# Designing a minibinder against a Chloroflexota peroxiredoxin

The target is a peroxiredoxin from Chloroflexota, one of a family of enzymes that reduce peroxides.

Target sequence: MPLQVGNRIPEFSFFDSNHKERNSKEFIGTKTLFAFFPGAFTDVCTDELCQIDNMMNRFNDSGVKVVGISSDSPFVLNAWATQNGISYDLISDYNLDCIDAFGVSFTGLAGLSNYRSSNRAVFVADQDGILVYSWMGEHPGIIPDYDSILNHI

Starting binder, 83 residues: NPPRAYRLSPEGAIRLLEQLAEAILEATDPETAEHLIEPFLRFFRPYRESDDPEVRAAAERHFREILERYPDNPLLRALAAEQ

A model of the two together, with the target as the first chain:
Amino acid sequence: MPLQVGNRIPEFSFFDSNHKERNSKEFIGTKTLFAFFPGAFTDVCTDELCQIDNMMNRFNDSGVKVVGISSDSPFVLNAWATQNGISYDLISDYNLDCIDAFGVSFTGLAGLSNYRSSNRAVFVADQDGILVYSWMGEHPGIIPDYDSILNHI
Amino acid sequence: NPPRAYRLSPEGAIRLLEQLAEAILEATDPETAEHLIEPFLRFFRPYRESDDPEVRAAAERHFREILERYPDNPLLRALAAEQ
Repeated sequence: MPLQVGNRIPEFSFFDSNHKERNSKEFIGTKTLFAFFPGAFTDVCTDELCQIDNMMNRFNDSGVKVVGISSDSPFVLNAWATQNGISYDLISDYNLDCIDAFGVSFTGLAGLSNYRSSNRAVFVADQDGILVYSWMGEHPGIIPDYDSILNHI
Repeated sequence: NPPRAYRLSPEGAIRLLEQLAEAILEATDPETAEHLIEPFLRFFRPYRESDDPEVRAAAERHFREILERYPDNPLLRALAAEQ
């Protein structure tokens, strides 16, 4: 079950796409949007990639920190971001600890039996680390309504 | 309970394999290539047996390209020997 509005973001450590070890404590003090996605290279429609990147930039421009999260290694995330011009910050949850703590894991991505990844989900935490928005798609192919989210934060 | 599944279209499967292969072949350092080969093979294994002949052909073409570039990679060699 995904985390709900009113829950506190969990403590976790992670690597970003530049192989730097970081900790979730950095998100305290700034409103943050956590965008969980199924994985690098799995959004194969160019128009959708562009639309997602544009939406993330609009959040950043409004003063909301944006991080994308998947279970890809930092190497895979970096290569994907470079090849596709992904401009928002990326978190490697390669051990699935963050994905499991938020309750957003998905099994069977792209028909790969027993393969665990992230579902598509969005959370927004206020500056105290308390969730003020919580959404998870029925499956990873469902894109969030980012315009609606932007209007509520 | 049946597993929740999300399947790519044949065109999506081909694009996925192509993007991963391109990333592997463009990698400038061997460690990055090694980390990209694993997810490529994860998708390659089912897609080489896809019902769609264009998906199968794309899977085999990209596998051969990667194997040619990294002929000593143990995962690639093991999979080539299964043929």

The site spans the target's loop from G39 to C45, a helix bearing F75, V76, A79 and Q83, the stretch from F106 to Y115, and a loop around P140.

All structures and outcomes here are model predictions, and experiments might show otherwise. Each round edits the binder and compares it with the reference, the best design so far. Residues belong to the binder unless marked as the target's.

## Round 1: Y47D

Y47, in the second helix, only grazes target A110. What does aspartate do here?

Prediction: The variant ranks better, and Y47D is carried forward. D47 makes no lasting target contact, while L16 gains one with target T42. The ring seems dispensable, though the contacts leave the gain largely unexplained.

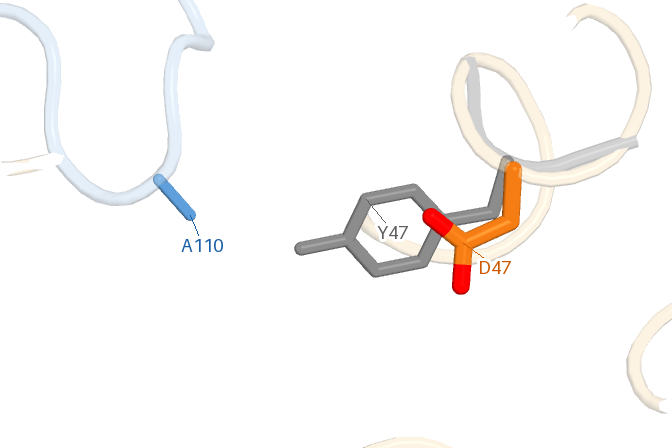
Y47D beside target A110, with the old side chain gray, the new one orange and target residues blue. Dashes in these pictures mark polar contacts in a single prediction; some don't hold up in repeat predictions, and the text doesn't count them.

## Round 2: R4D, A5G, L20I

In the opening loop, R4 brushes target E138 and A5 has no stable partner; L20, in the first helix, rests on target F41. What follows from aspartate, glycine and isoleucine, respectively?

Prediction: This design ranks far worse, with no reliable placement on the target. A reversed charge, a looser loop or a reshaped hydrophobic contact could each contribute.

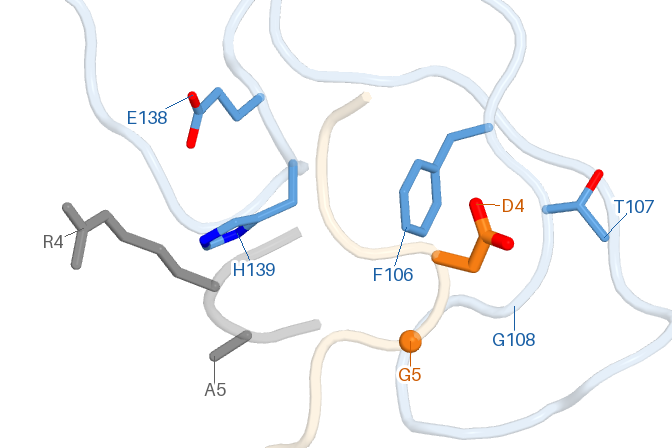
A5G and R4D overlaid on the reference pose, near target F106, G108 and E138.

## Round 3: A5V, Q19G, E22K

A5 is unengaged, while in the first helix Q19 lies against target F41 and E22 skims target Q83. How do valine, glycine and lysine fare there?

Prediction: The trio underperforms badly in silico, and its pose is uncertain. Glycine removes a side chain from target F41 and may destabilize the helix, but no edit is isolated.

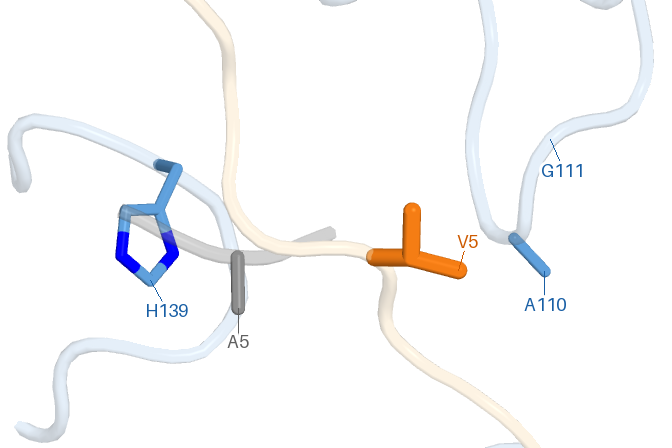
A5V near target A110, G111 and H139.

## Round 4: A5F

What if A5, with no regular target partner, becomes a bulky phenylalanine?

Prediction: A much weaker binder is expected. F5 reaches target G141, H35 hydrogen-bonds to target S73, and F43 meets target L109. These additions do not explain the drop; perhaps the ring strains the loop.

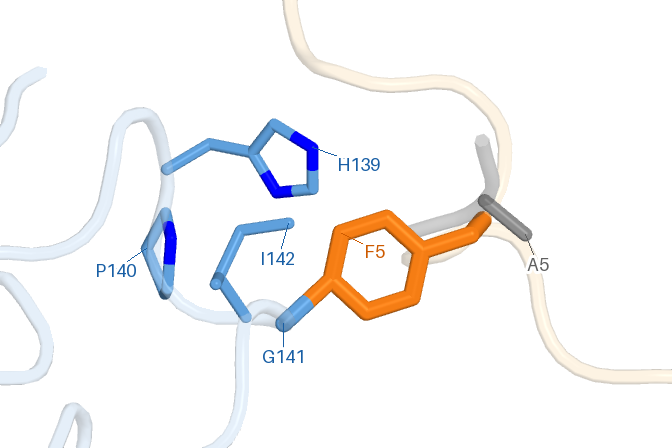
A5F near target H139, P140 and G141, with the old binder overlaid on the new pose.

## Round 5: Y6L

Y6, in the opening loop, nestles against target F106 and H139 and forms a backbone hydrogen bond with target A110. What happens with leucine?

Prediction: The design ranks far worse and has no dependable pose. Leucine is hydrophobic but lacks tyrosine's flat ring and hydroxyl, suggesting that this spot needs more than a greasy side chain.

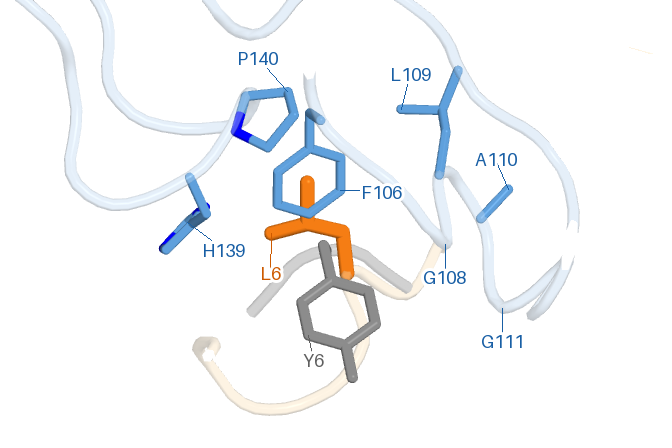
Y6L overlaid on the reference pose, among target F106, A110 and H139.

## Round 6: R4G, A5V, P39Y

R4 has slight contact with target E138, A5 has no steady partner, and P39, in the second helix, just reaches target V76. What comes of glycine, valine and tyrosine in their places?

Prediction: The variant outperforms the reference by a wide margin in silico, and all three edits are kept. Y39 lies against target F41 and V76 and hydrogen-bonds to target D72 and the backbone of target A40. V5 meets target G108 and G111, while G4 skims target F106 to G108. Y6 adds a backbone bond to target G108, R15 reaches target C45, and H35 bonds to target S73.

Tyrosine plausibly suits a hollow with both hydrophobic and polar walls, and removing proline may help the helix. The loop edits could matter just as much.

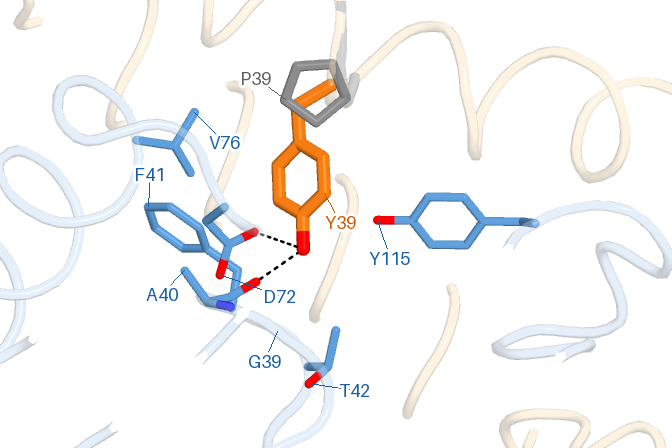
P39Y among target A40, F41, D72 and V76.

## Round 7: E22K

E22 sits at the edge of target Q83. What does reversing its charge do?

Prediction: The edit ranks worse. K22 settles against target Q83, but R15 loses target C45, P46 loses target L112, and Y39 loses its hydrogen bond to target D72. These losses may outweigh a gain at the rim.

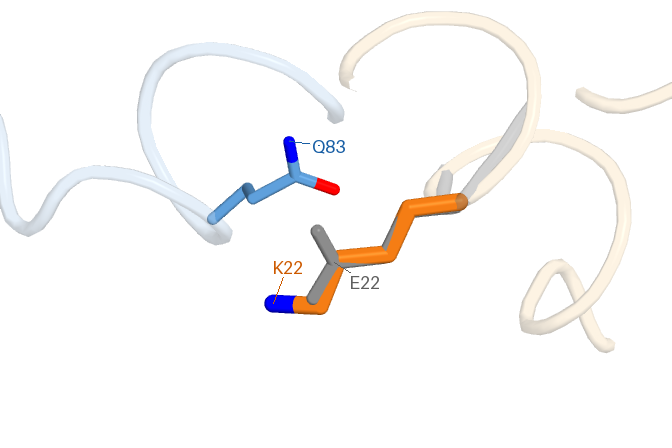
E22K beside target Q83.

## Round 8: Y6I, L36E, R42K, F43M

Y6 contacts target F106 and H139 to G141. Along the second helix, L36 covers target F41, V76 and A79, R42 hydrogen-bonds to target Y115, and F43 meets target A110 and L112. How does replacing all four play out?

Prediction: Binding is expected to be far weaker, and no trustworthy pose emerges. Losing Y6 is a likely cause given round 5, and glutamate puts a charge against a hydrophobic patch.

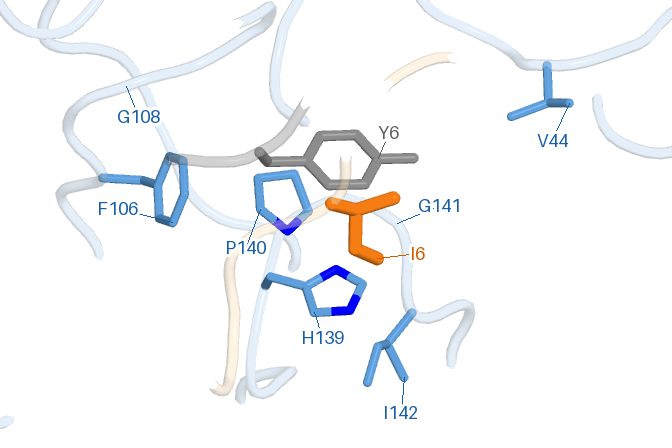
Y6I overlaid on the reference pose, near target F106, H139 and P140.

## Round 9: E31Q

E31, in the second helix, leans on target F75. Does its charge matter?

Prediction: The ranking is about the same, so the reference stays. Q31 also leans on target F75, suggesting that this contact depends on the shape the two side chains share.

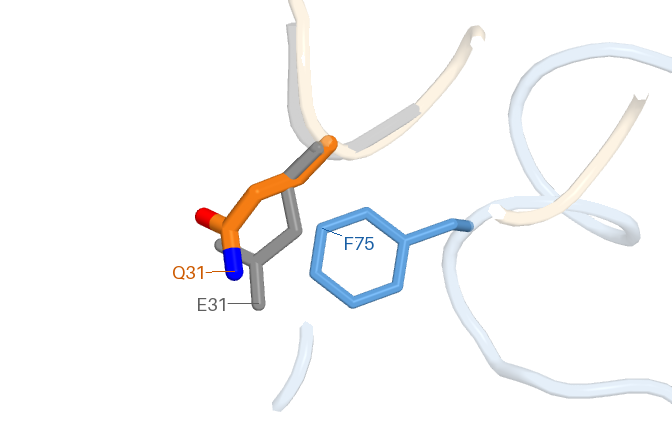
E31Q beside target F75.

## Round 10: G4Q, Y6F, L8S, F43M

G4 skims target F106 to G108, and Y6 sits against target F106 and H139 to G141. L8, in the same loop, and F43 both touch target A110, with F43 also on target L112. What do these four edits bring?

Prediction: The result ranks far worse. The binder shifts, F6 moves to target T42 and L109, Q4 and S8 find no lasting partners, and M43 keeps only target L112. L16 gains target D43, but Y39 and R42 lose hydrogen bonds to target D72 and Y115. The missing hydroxyl at position 6 may matter, as may the smaller hydrophobic surface.

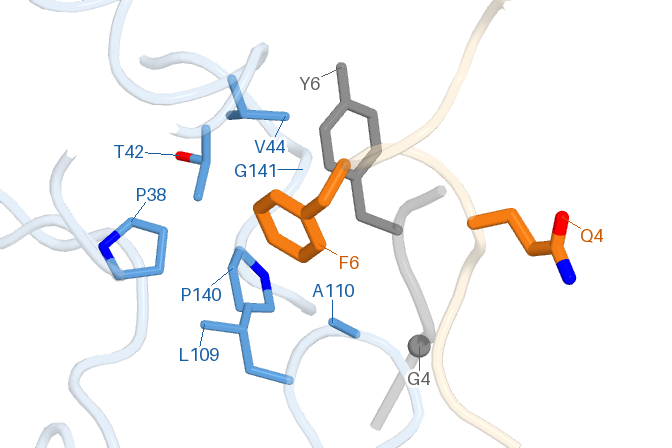
Y6F and G4Q near target T42, L109 and P140, with the old binder overlaid on the new pose.

## Round 11: S9P, Q19G, E22K

S9, in the opening loop, has no consistent target contact. Q19 rests on target F41 and bonds through its backbone to target Q83, which E22 grazes. What is the effect of proline, glycine and lysine?

Prediction: The combination underperforms heavily in silico. P9 stays unengaged, K22 only brushes target Q83, and G19 keeps the backbone bond but loses target F41. The links from R15 to target C45 and Y39 to target D72 also vanish. As in round 3, glycine is a suspect.

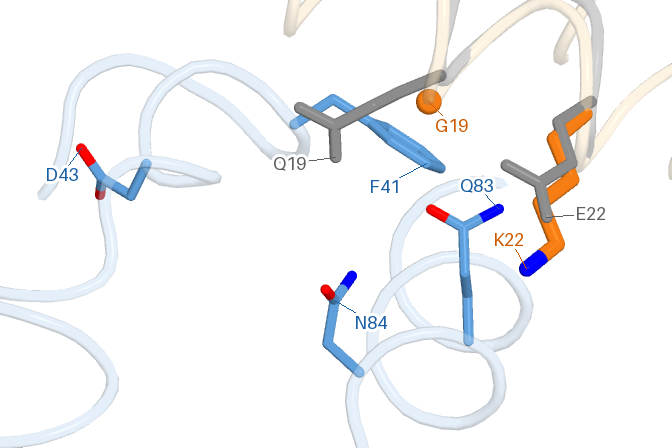
Q19G and E22K near target F41 and Q83.

## Round 12: S9P, L20V, E22K, A58T

S9 and the third helix's A58 have no settled target partners, L20 rests on target F41, and E22 grazes target Q83. How does this set fare?

Prediction: A stronger binder is expected, and all four edits enter the reference. P9 and E11 meet target V44, V20 retains target F41, and K22 lies along target Q83; T58 stays unengaged. Y6 gains target L109 and R15 bonds to the backbone of target D43, although L8 leaves target A110, and A23 and L36 leave target F41.

Proline may stiffen the loop while the smaller valine lets the helix reseat. Since E22K alone ranks worse, the benefit probably lies in the other edits or the combination.

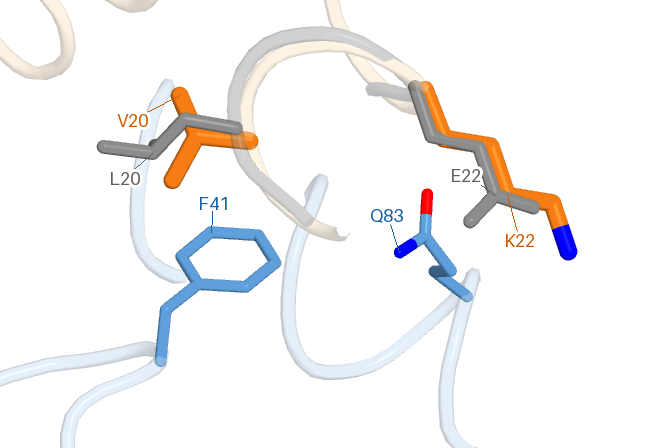
L20V and E22K near target F41 and Q83.

## Round 13: K22R, A23E, P46E

K22 lies along target Q83, to which A23 bonds through its backbone, and P46, in the second helix, touches target L112. What happens with arginine and two glutamates?

Prediction: The design ranks far worse. E23 meets target A79 and hydrogen-bonds to target Q83, R22 hardly reaches that glutamine, and E46 retains target L112. However, E11 and R15 pull away from target V44, and R15 from target D43. The larger residue at 23 may lever the helix out of position.

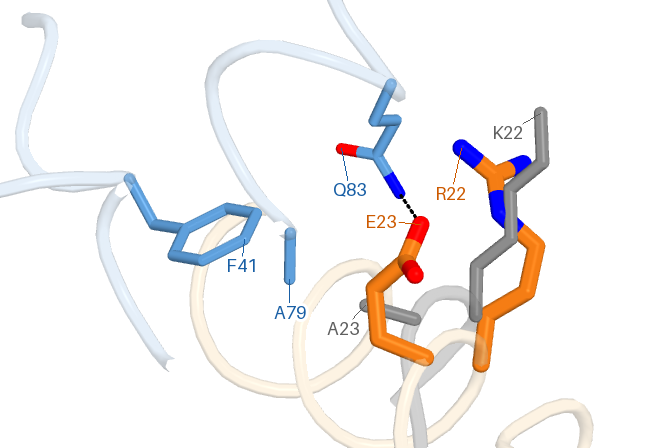
A23E and K22R near target F41, A79 and Q83.

## Round 14: Y6F, L16M, K22R, E26K

Y6 contacts target F106, L109 and H139 to G141. In the first helix, L16 covers target F41 and T42, K22 meets target Q83, and E26 grazes it. What do three conservative swaps and a charge reversal do?

Prediction: They underperform sharply in silico, leaving the placement unresolved. Y6F again accompanies a large loss, hinting at a role for the hydroxyl, though it is never tested alone.

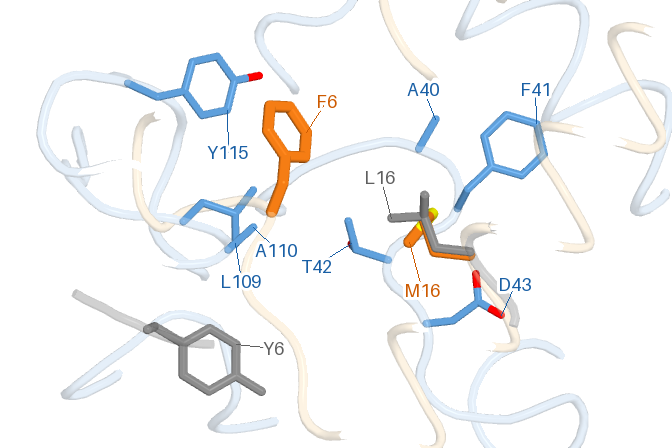
Y6F and L16M overlaid on the reference pose, near target F41, T42 and L109.

## Round 15: V5Y, G12V, A23N

V5 touches target G111; in the first helix, G12 skims target V44 and the backbone of A23 bonds to target Q83. What if all three grow?

Prediction: The variant is expected to be a far weaker binder, without a credible pose. Crowding could arise at any of these positions, and the ring at 5 recalls round 4.

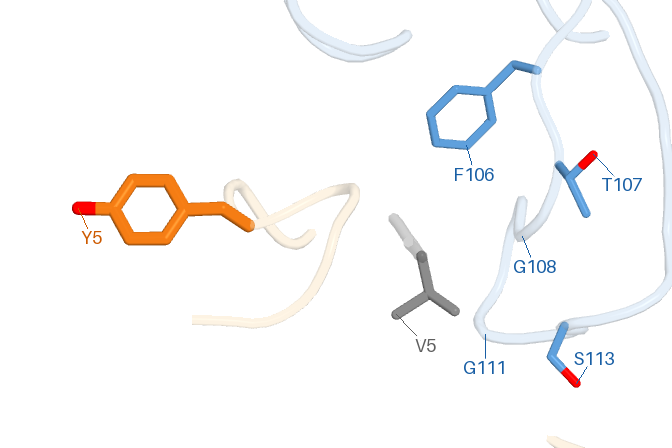
V5Y overlaid on the reference pose, near target T107, G108 and G111.

## Round 16: Y6K, E11D, Q19L

Y6 contacts target F106, L109 and H139 to G141, E11 touches target V44, and Q19 rests on target F41 while hydrogen-bonding to target Q83. How do lysine, aspartate and leucine compare?

Prediction: This variant ranks worse. K6 keeps only a backbone bond to target G111, D11 loses target V44, and L19 stays with target Q83 but leaves target F41. New contacts from V5, L8 and A23 apparently cannot compensate, although they may explain why the decline is milder than with other replacements of Y6.

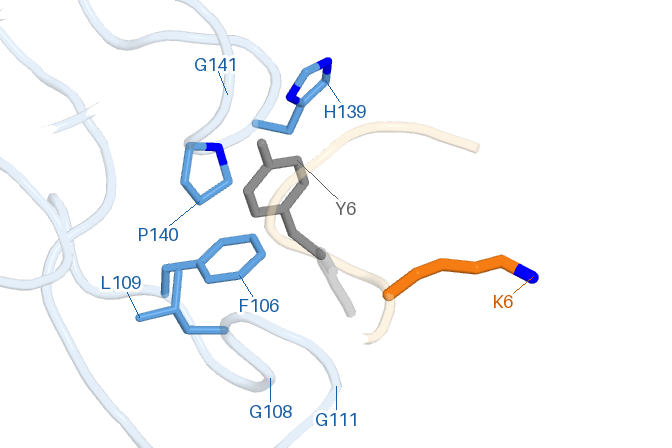
Y6K among target F106, G111 and H139.

## What the target wants from a binder

The best design comes from round 12 and carries R4G, A5V, S9P, L20V, E22K, P39Y, Y47D and A58T. It ranks far better than the start, with a confidently predicted interface.

Final sequence: NPPGVYRLPPEGAIRLLEQVAKAILEATDPETAEHLIEYFLRFFRPDRESDDPEVRATAERHFREILERYPDNPLLRALAAEQ

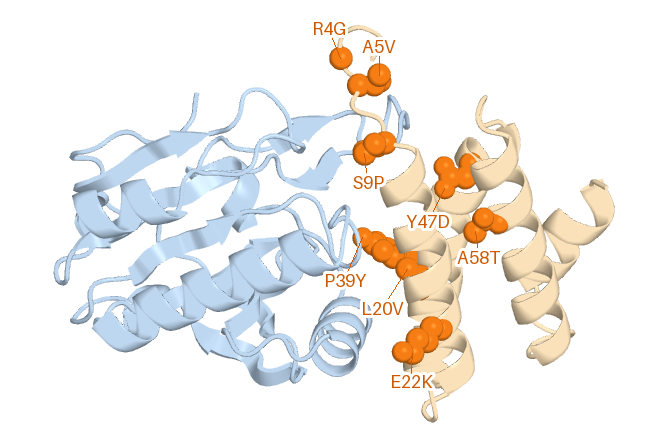
The final complex, with the target pale blue, the binder pale orange and side chains that differ from the start as orange spheres.

The predictions favor tyrosine at 6, its ring against target F106 and H139 to G141 and its backbone bonded to the target's G108 to G111 loop. They also favor designs that surround target F41 with hydrophobic L16 and V20, the side chain of Q19, and a tyrosine at 39 that can bond to target A40 and D72.

Other positions support the modelled interface without being tested singly: R15 forms a salt bridge with target D43, R42 bonds to target Y115, and hydrophobic L36 and F43 cover target V76 and A110, respectively. Position 31 accepts glutamate or glutamine, and position 47 does better with aspartate than tyrosine.

The predictions argue against replacing Y6 or putting an aromatic ring at 5. Less certainly, because these edits come in groups, they discourage glycine at 19 and larger residues at 12 and 23. A new local contact is no guarantee of progress, especially when established ones elsewhere are lost.